The target is the GrdX protein from Treponema.

Target sequence: MIVTNNNLIPAPDIFVEGDYYSVLLQARDLVYEGHELLMHPLFASIRMLLSPVKTLILSDIKKSMKENENSLVIIGEAILKYKNLIKNRTCDFEHIDDYKILDLQLFNHAQSELGMSQKSGAFETDLIL

Starting minibinder: SEERREFEERARRRFLYRFGVILRVLFYLLPDDGDDPEDYEEDRRFFSRIFQSLYQNFREALQ

This is the structural model for those sequences.
């Protein structure tokens, strides 16, 4: 399940109107429905939280609330961390086209890692393993 | 062959373009005075991984 506000991502399952925070809230709602986070909801660089865009990958298969406890903790902590770090700053919409290309590159890498878990030479620390 | 050379030129142009995006974003995120040195280390690790992935895709295209 592909959840994004980046219009460069082909055929998303959910396109979110809004900013990065809007994507986090949509992912939270899906986690409450039982979908598992397959990648960390925050960029591995705290300063990249100024990006207006983010793509996330969640499981298609739903788990029970008890079975999905790890994703519930991760998304809850991610939202709190995002709010705290961005609270006096503004997303860098002026350069959004560049952030879209980086987000697409990270998405392509993450999608490849999920399909080929033993692919050498290309690791994404944002994946939840 | 000419087809191979054109394929490799497209791969080189794509690599240079995306490398340029990485450099521009690093510039946008330049630290202010008082920024935590650990945030610099996170940025370096993050962009190093993106660059390595980009470079490896480029090398594979040339094989």
């Amino acid at each position: 399940m592909i959840v994004t506000n980046n219009n460069l991502i082909p055929a998303p399952d959910i396109f979110v109107e809004g900013d990065y925070y809007s994507v986090l809230l949509q992912a939270r709602d899906l986690v409450y429905e039982g979908h598992e986070l397959l990648m960390h909801p925050l960029f591995a660089s705290i300063r990249m939280l100024l990006s207006p865009v983010k793509t996330l990958i969640l499981s298609d298969i739903k788990k029970s609330m008890k079975e999905n406890e790890n994703s519930l903790v991760i998304i809850g902590e991610a939202i709190l961390k995002y709010k705290n770090l961005i609270k006096n700053r503004t997303c860098d919409f002026e350069h959004i086209d560049d952030y879209k290309i980086l987000d697409l590159q990270l998405f392509n890498h993450a999608q490849s890692e999920l399909g080929m878990s033993q692919k050498s030479g290309a690791f994404e620390t944002d994946l939840i393993l | 062959s000419e087809e191979r050379r054109e394929f490799e030129e497209r791969a080189r142009r794509r690599f240079l373009y995306r490398f340029g995006v990485i450099l521009r974003v690093l510039f946008y995120l330049l630290p202010d005075d008082g920024d935590d040195p650990e945030d610099y280390e996170e940025d370096r690790r993050f962009f190093s991984r993106i660059f390595q992935s980009l470079y490896q895709n480029f090398r594979e295209a040339l094989q």

All structures and binding effects described here are predicted by computation, not measured at the bench.

## Trial 1: position 57

Should I prioritize p.Asn57Arg when choosing which binders to make?

Result: No, predicted binding falls, so the starting design remains the reference, the design each variant must beat. Asn57, in the binder's second helix, has no stable target contact, and arginine only grazes target Gln105. The contacts do not explain the decline.

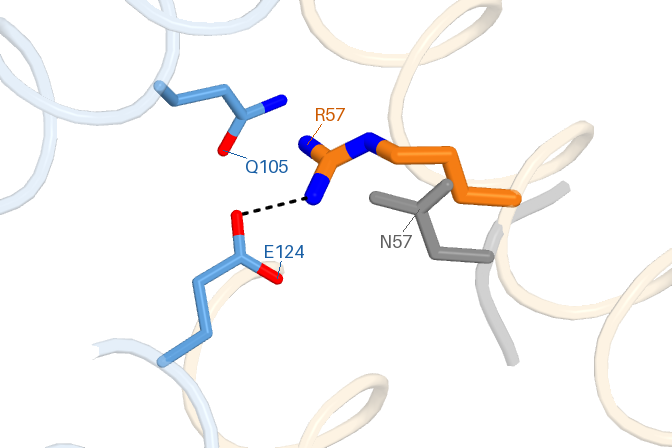
The p.Asn57Arg site with target Gln105 and Glu124, showing the old side chain in gray, the new in orange and target residues in blue. In every panel, a dashed line is a polar contact in that particular model; a bond that most other predictions lack is treated as absent in the text.

## Trial 2: position 46

Does p.Phe46Tyr push the binder's affinity up or down?

Result: Sharply down, by prediction. Phe46, in the second helix, rests against target Phe43, Ala44, Ser45, Met48 and Leu106. Tyrosine loses Phe43 and Met48 and gains no hydrogen bond, suggesting that a hydroxyl on the ring's tip fits poorly here.

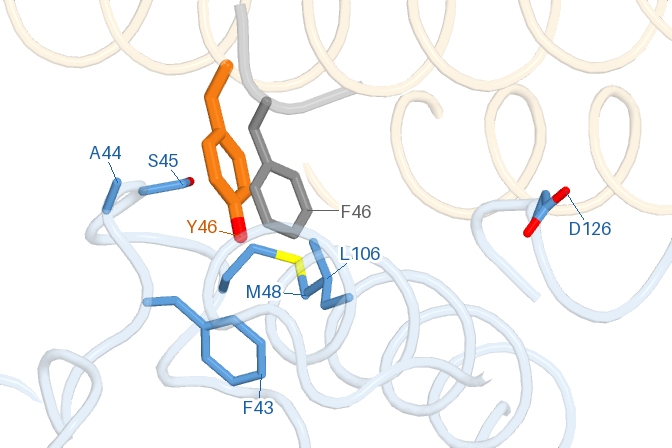
The p.Phe46Tyr site with target Phe43, Ala44, Ser45, Met48 and Leu106.

## Trial 3: positions 49 and 50

Up, down or flat: how does p.Arg49Ala/Ile50Gln affect binding?

Result: About flat in the model, and the reference stays. Alanine gives up only Arg49's glancing target contacts. Gln50 trades isoleucine's packing on target Leu106 for Leu102 and adds a hydrogen bond to target Gln105. Gains and losses may cancel.

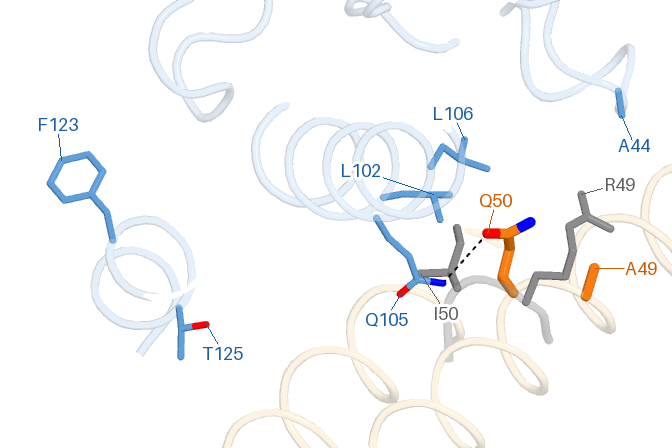
The p.Arg49Ala/Ile50Gln sites with target Ala44, Leu102, Gln105 and Leu106.

## Trial 4: positions 21 and 30

Does p.Val21Ile/Leu30Pro reduce the binder's affinity?

Result: Yes, predicted affinity drops steeply. In the first helix, Ile21 keeps valine's contacts with target Asp98, Ile101 and Leu102. In the loop, Pro30 loses leucine's light touch on target Arg47. Proline may distort the loop, or isoleucine may crowd its site; the pair leaves this unresolved.

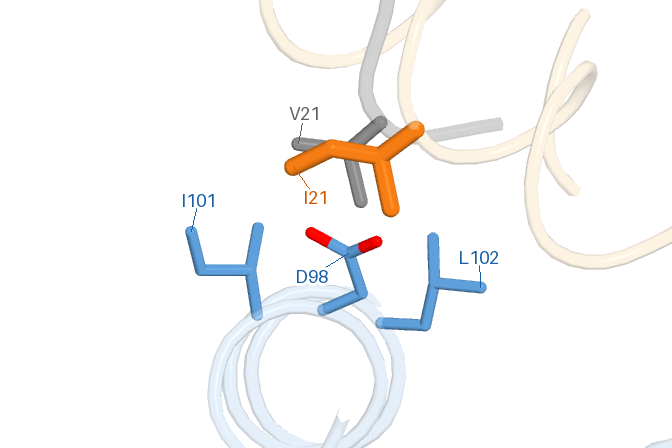
The p.Val21Ile site with target Asp98, Ile101 and Leu102.

## Trial 5: position 49

Can I order p.Arg49Gly without worrying about losing binding?

Result: No, binding is expected to drop. Glycine loses Arg49's faint contacts with target Ala44, Phe123 and Thr125. So did alanine in the roughly neutral pair of trial 3, so glycine's tendency to loosen a helix is a likelier cause.

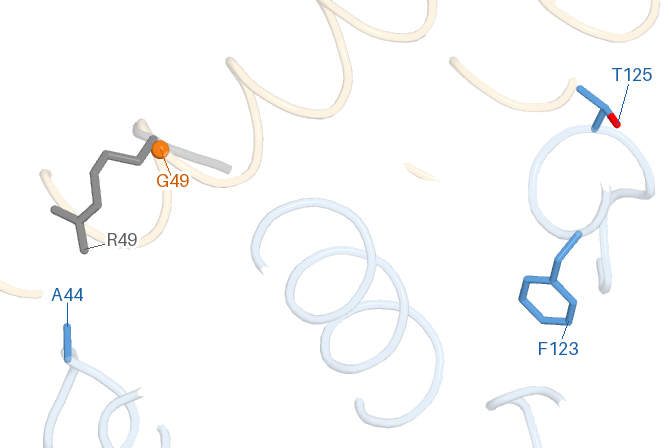
The p.Arg49Gly site with target Ala44, Phe123 and Thr125.

## Trial 6: positions 24 and 43

Should p.Arg24Met/Asp43Glu be a priority?

Result: No, predicted binding falls heavily, and the model cannot place the binder reliably. In the reference, Arg24 forms a salt bridge with target Asp98, while Asp43 forms one with target Arg47 and hydrogen-bonds to target Ser45. Methionine removes a charge and glutamate moves one farther out; either could be costly.

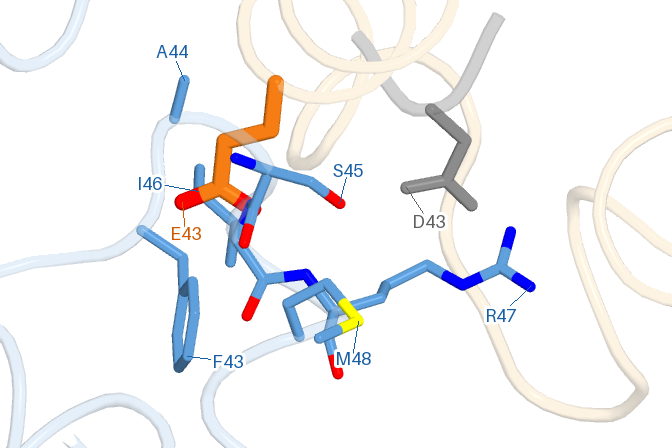
The p.Asp43Glu site, overlaid on the earlier design's pose, with target Ser45, Ile46 and Arg47.

## Trial 7: positions 18 and 25

In your opinion, does p.Arg18Leu/Val25Ile move affinity up or down?

Result: Neither, the prediction suggests, so the pair is not kept. Leu18 packs against target Gln105, which arginine only brushed. Ile25 keeps valine's contact with target Leu102 and adds Asp98 and Tyr99. Binder Val21 loses Leu102 and binder Leu29 loses its backbone hydrogen bond to target Arg47, perhaps offsetting the gains.

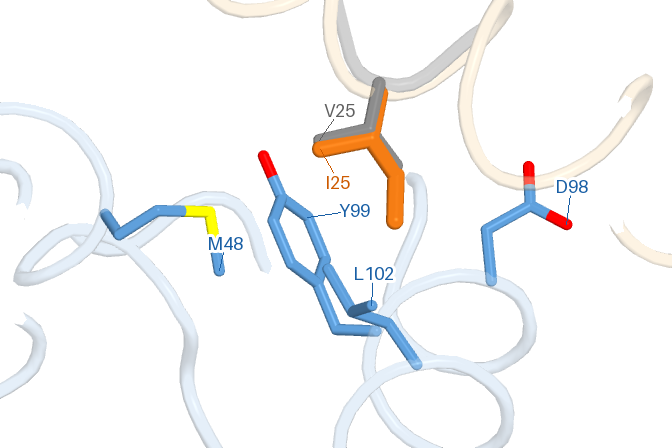
The p.Val25Ile site with target Asp98, Tyr99 and Leu102.

## Trial 8: positions 28 and 29

Is binding up, down or flat with p.Tyr28Ser/Leu29Glu?

Result: Far down in the prediction, with no dependable binding arrangement. At the end of the first helix, Tyr28 lies against target His95, Asp98 and Tyr99 and hydrogen-bonds to Asp98, while Leu29 nestles against target Arg47, Met48 and Leu50. A small polar residue and an acid probably cannot replace this packing, though their separate effects are unknown.

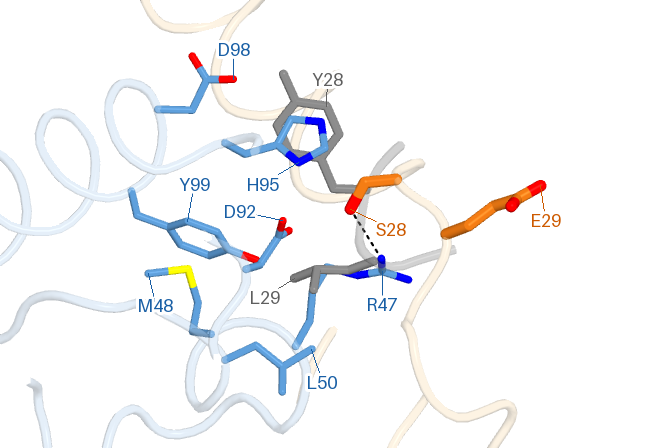
The p.Tyr28Ser/Leu29Glu sites with target Arg47, Met48, Leu50, His95, Asp98 and Tyr99.

## Trial 9: position 43

Does p.Asp43Tyr weaken binding?

Result: No, predicted affinity increases, and this variant becomes the reference. Tyrosine gives up aspartate's salt bridge to target Arg47 and hydrogen bond to target Ser45, but still packs against Arg47. An aromatic ring may suit arginine's long, flat-tipped side chain better than a small acid does. Binder Glu42 also gains contact with Ser45, and binder Ser53 a hydrogen bond to target His109.

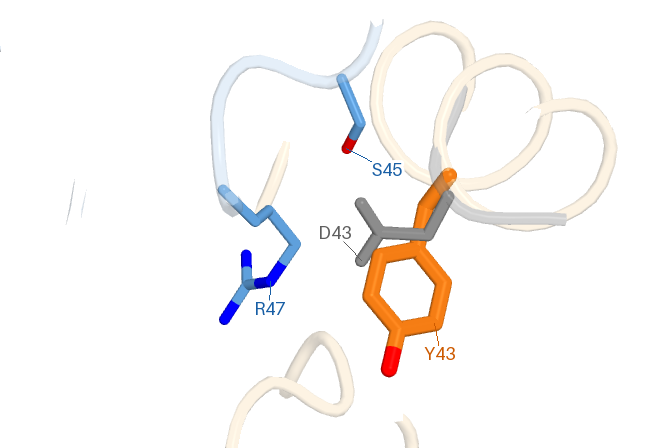
The p.Asp43Tyr site with target Ser45 and Arg47.

## Trial 10: positions 18 and 46

Can I order p.Arg18Leu/Phe46Glu and expect to keep binding?

Result: Yes, binding is predicted to improve, and both substitutions join Tyr43 in the reference. Glu46 loses phenylalanine's packing on target Met48 and Leu106 but hydrogen-bonds to the backbone of target Ala44 and Ser45 and to the Ser45 side chain. A flexible carboxylate may satisfy this loop in a way tyrosine's rigid ring could not.

Leu18 gives up arginine's packing on target Ile101 and hydrogen bond to target Gln105, while binder Arg14 gains contacts with target Ala122 and Phe123. Neither substitution is tested alone, so the credit belongs to the pair.

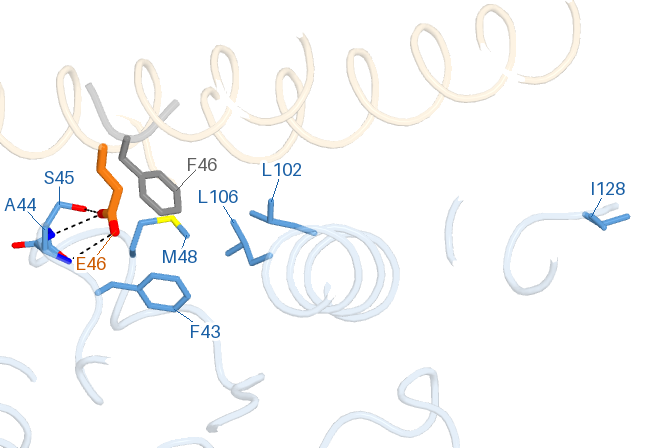
The p.Phe46Glu site with target Phe43, Ala44, Ser45, Met48 and Leu106.

## Trial 11: positions 25 and 29

Should I put p.Val25Ile/Leu29Tyr high on my list?

Result: No, computed binding falls steeply. Ile25 keeps valine's partners, but the binder shifts. Tyr29 leaves leucine's site by target Arg47, Met48 and Leu50 for target His95 and Asp98, and binder Tyr28 loses its hydrogen bond to Asp98. Since Ile25 was tolerated in trial 7, the bulky tyrosine is the stronger suspect.

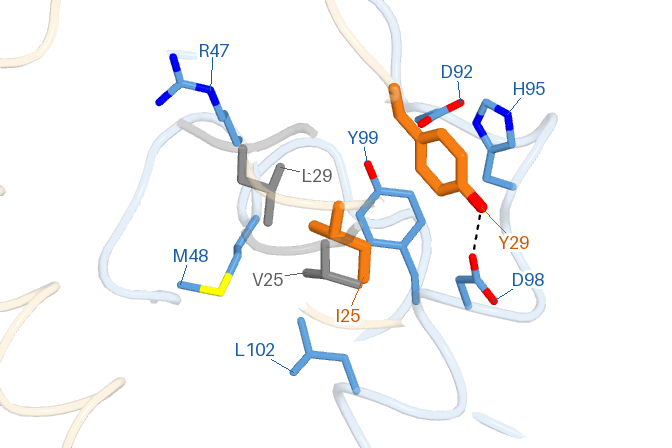
The p.Val25Ile/Leu29Tyr sites, with the old binder overlaid on the new pose, near target Arg47, His95, Asp98 and Leu102.

## Trial 12: position 24

Which way does p.Arg24Ile push affinity?

Result: Far down by prediction, leaving the binder's placement uncertain. Isoleucine cannot reproduce Arg24's salt bridge with target Asp98. Methionine at this position accompanied a similar collapse in trial 6, suggesting that the charge pair helps anchor the first helix.

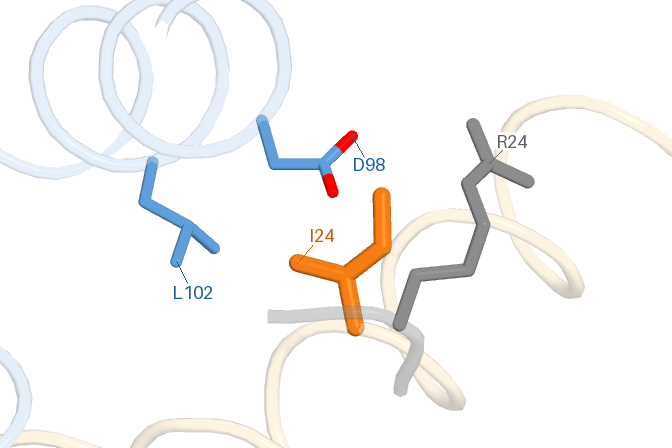
The p.Arg24Ile site with target Asp98 and Leu102.

## Trial 13: position 43

Up, down or flat for p.Tyr43Glu?

Result: Strongly down in the model. Glutamate touches target Ser45 and Arg47, as tyrosine does, but forms no salt bridge despite its charge. Binder Arg14 also loses target Ala122 and Phe123. The ring's broad surface may matter more here than a charge opposite to arginine's.

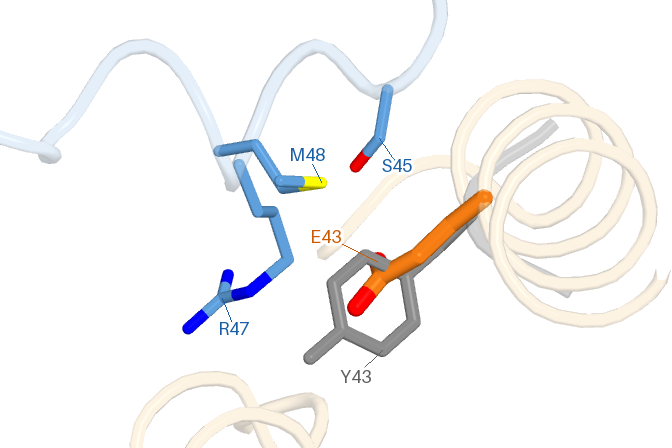
The p.Tyr43Glu site with target Ser45, Arg47 and Met48.

## Trial 14: positions 28 and 57

Does p.Tyr28Arg/Asn57Arg lower affinity?

Result: Yes, predicted affinity decreases. Arg28 gains a salt bridge with target Asp98 and a hydrogen bond to target His95, but loses tyrosine's packing on Asp98 and Tyr99. Arg57 hydrogen-bonds to target Gln105 and the backbone of Ile128, where asparagine had only faint contacts. Added polar bonds do not guarantee a gain, and since Arg57 alone was unfavorable earlier, Arg28's share is unclear.

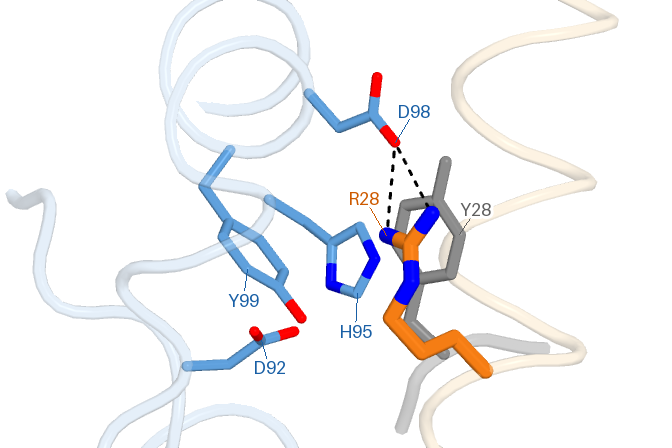
The p.Tyr28Arg site with target His95, Asp98 and Tyr99.

## Trial 15: positions 47 and 61

Is p.Phe47Gln/Ala61Leu safe to order without losing binding?

Result: No, a large loss is predicted. In the second helix, Gln47 gives up phenylalanine's contact with target Met48, and Leu61 meets target Leu127 where alanine met Phe123. The binder shifts, and its Leu29 leaves target Arg47, Met48 and Leu50. Losing the ring or adding bulk at 61 could each unseat it.

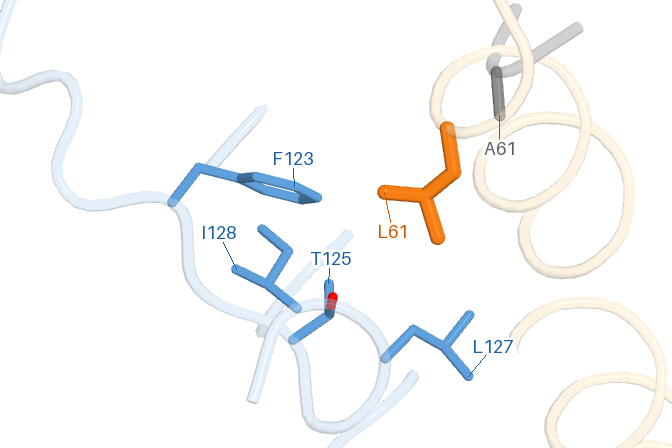
The p.Ala61Leu site with target Phe123 and Leu127.

## Trial 16: position 17

Does p.Tyr17Phe deserve priority?

Result: No, modelled binding falls sharply. The first-helix ring keeps target Ile101 but exchanges target Leu127 for Ile128 and Leu129. Elsewhere, binder Glu46 loses its hydrogen bonds to target Ser45. Tyr17 shows no hydrogen bond to the target, so the contacts do not readily explain why its hydroxyl matters.

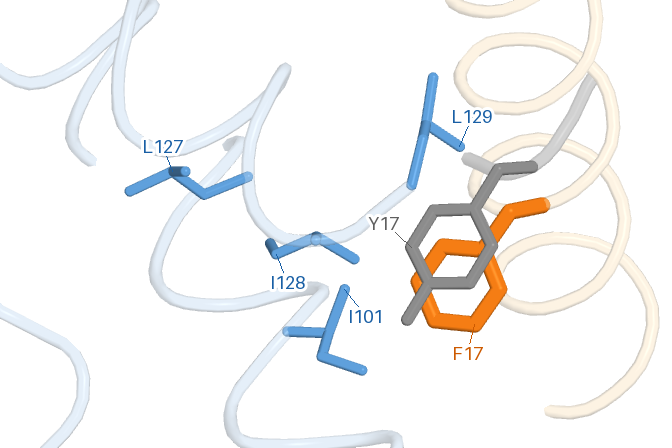
The p.Tyr17Phe site with target Ile101, Leu127, Ile128 and Leu129.

## Trial 17: positions 29 and 49

Would you expect p.Leu29Asp/Arg49Val to raise or lower affinity?

Result: Lower it greatly, according to the prediction. Asp29 holds none of leucine's target contacts, and the binder shifts, pulling its Tyr28 away from target Asp98 and Tyr99. Val49 reaches target His109, whereas arginine grazed Ala44. A short acid probably suits leucine's largely nonpolar site poorly, though valine may contribute.

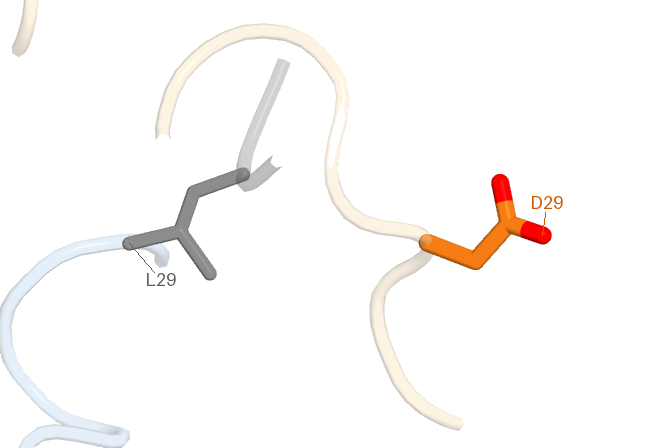
The p.Leu29Asp site, with the old binder overlaid on the new pose and no target residue near enough to draw.

## Trial 18: position 29

Does p.Leu29Tyr leave binding up, down or flat?

Result: Far down by computation, with no trustworthy placement of the binder. Leu29 fits against target Arg47, Met48, Leu50 and Tyr99, and its backbone hydrogen-bonds to Arg47. Tyrosine alone is enough for a large predicted loss, supporting the suspicion from trial 11. With the acidic variants, this suggests that the site selects for both shape and nonpolar character.

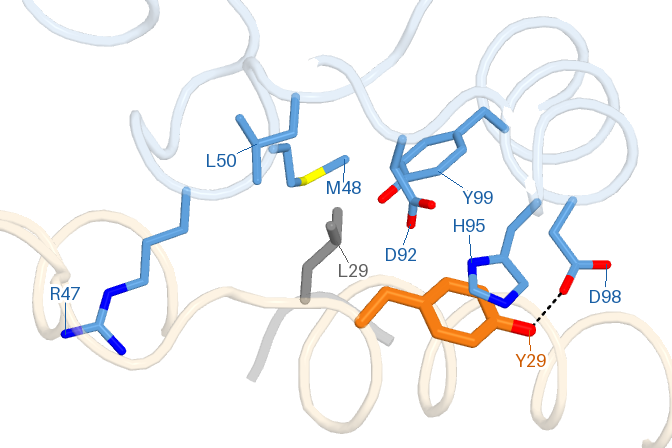
The p.Leu29Tyr site with target Arg47, Met48, Leu50 and Tyr99.

## Trial 19: positions 25 and 54

Does p.Val25Arg/Leu54Ser cost the binder affinity?

Result: Yes, predicted affinity plunges, and no convincing complex emerges. Val25 sits against target Asp98, Tyr99 and Leu102, while Leu54 only skims target Gln105. A long, charged arginine may not fit valine's site, but serine could also weaken the binder's own fold.

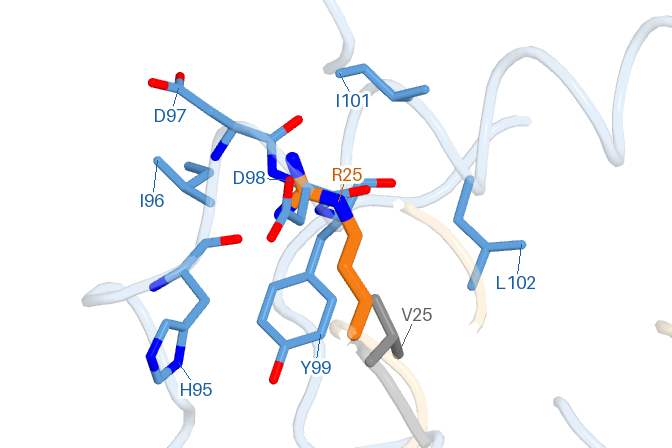
The p.Val25Arg site, overlaid on the earlier design's pose, with target Asp98, Tyr99 and Leu102.

## What GrdX wants from a binder

The best design is the reference from trial 10, carrying p.Arg18Leu/Asp43Tyr/Phe46Glu. It is predicted to bind far better than the starting design, with a confidently modelled interface.

Final sequence: SEERREFEERARRRFLYLFGVILRVLFYLLPDDGDDPEDYEEYRREFSRIFQSLYQNFREALQ

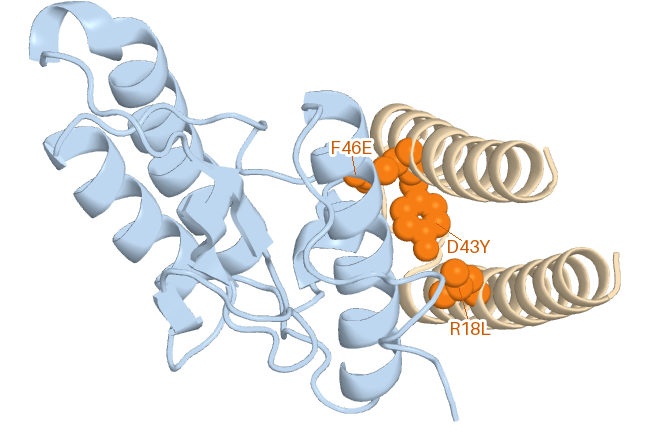
The final complex, with the target in pale blue, the binder in pale orange and side chains that differ from the start as orange spheres.

On the binder's first helix, the predictions favor tyrosine at 17 against target Ile101 and Leu127, and arginine at 24 paired with target Asp98. They favor compact nonpolar residues at 21 and 25, near target Ile101 and Leu102 respectively, and leucine at 29 against target Arg47, Met48 and Leu50. Tyr28 covers target His95, Asp98 and Tyr99, although its replacements are tested only in pairs.

On the second helix, they favor tyrosine at 43 against target Arg47, and glutamate at 46 hydrogen-bonding to the target's Ala44 and Ser45 loop, the latter supported only together with Leu18. Binder Phe47, against target Met48, also looks worth retaining.

The predictions argue against phenylalanine at 17, nonpolar replacements at 24, tyrosine or acids at 29, glutamate at 43, tyrosine at 46, glycine at 49 and arginine at 57. Arginine at 25 and proline at 30 are suspect on paired evidence alone. Overall, they favor side chains that fit each site closely and preserve the binder's seating over those that merely add contacts.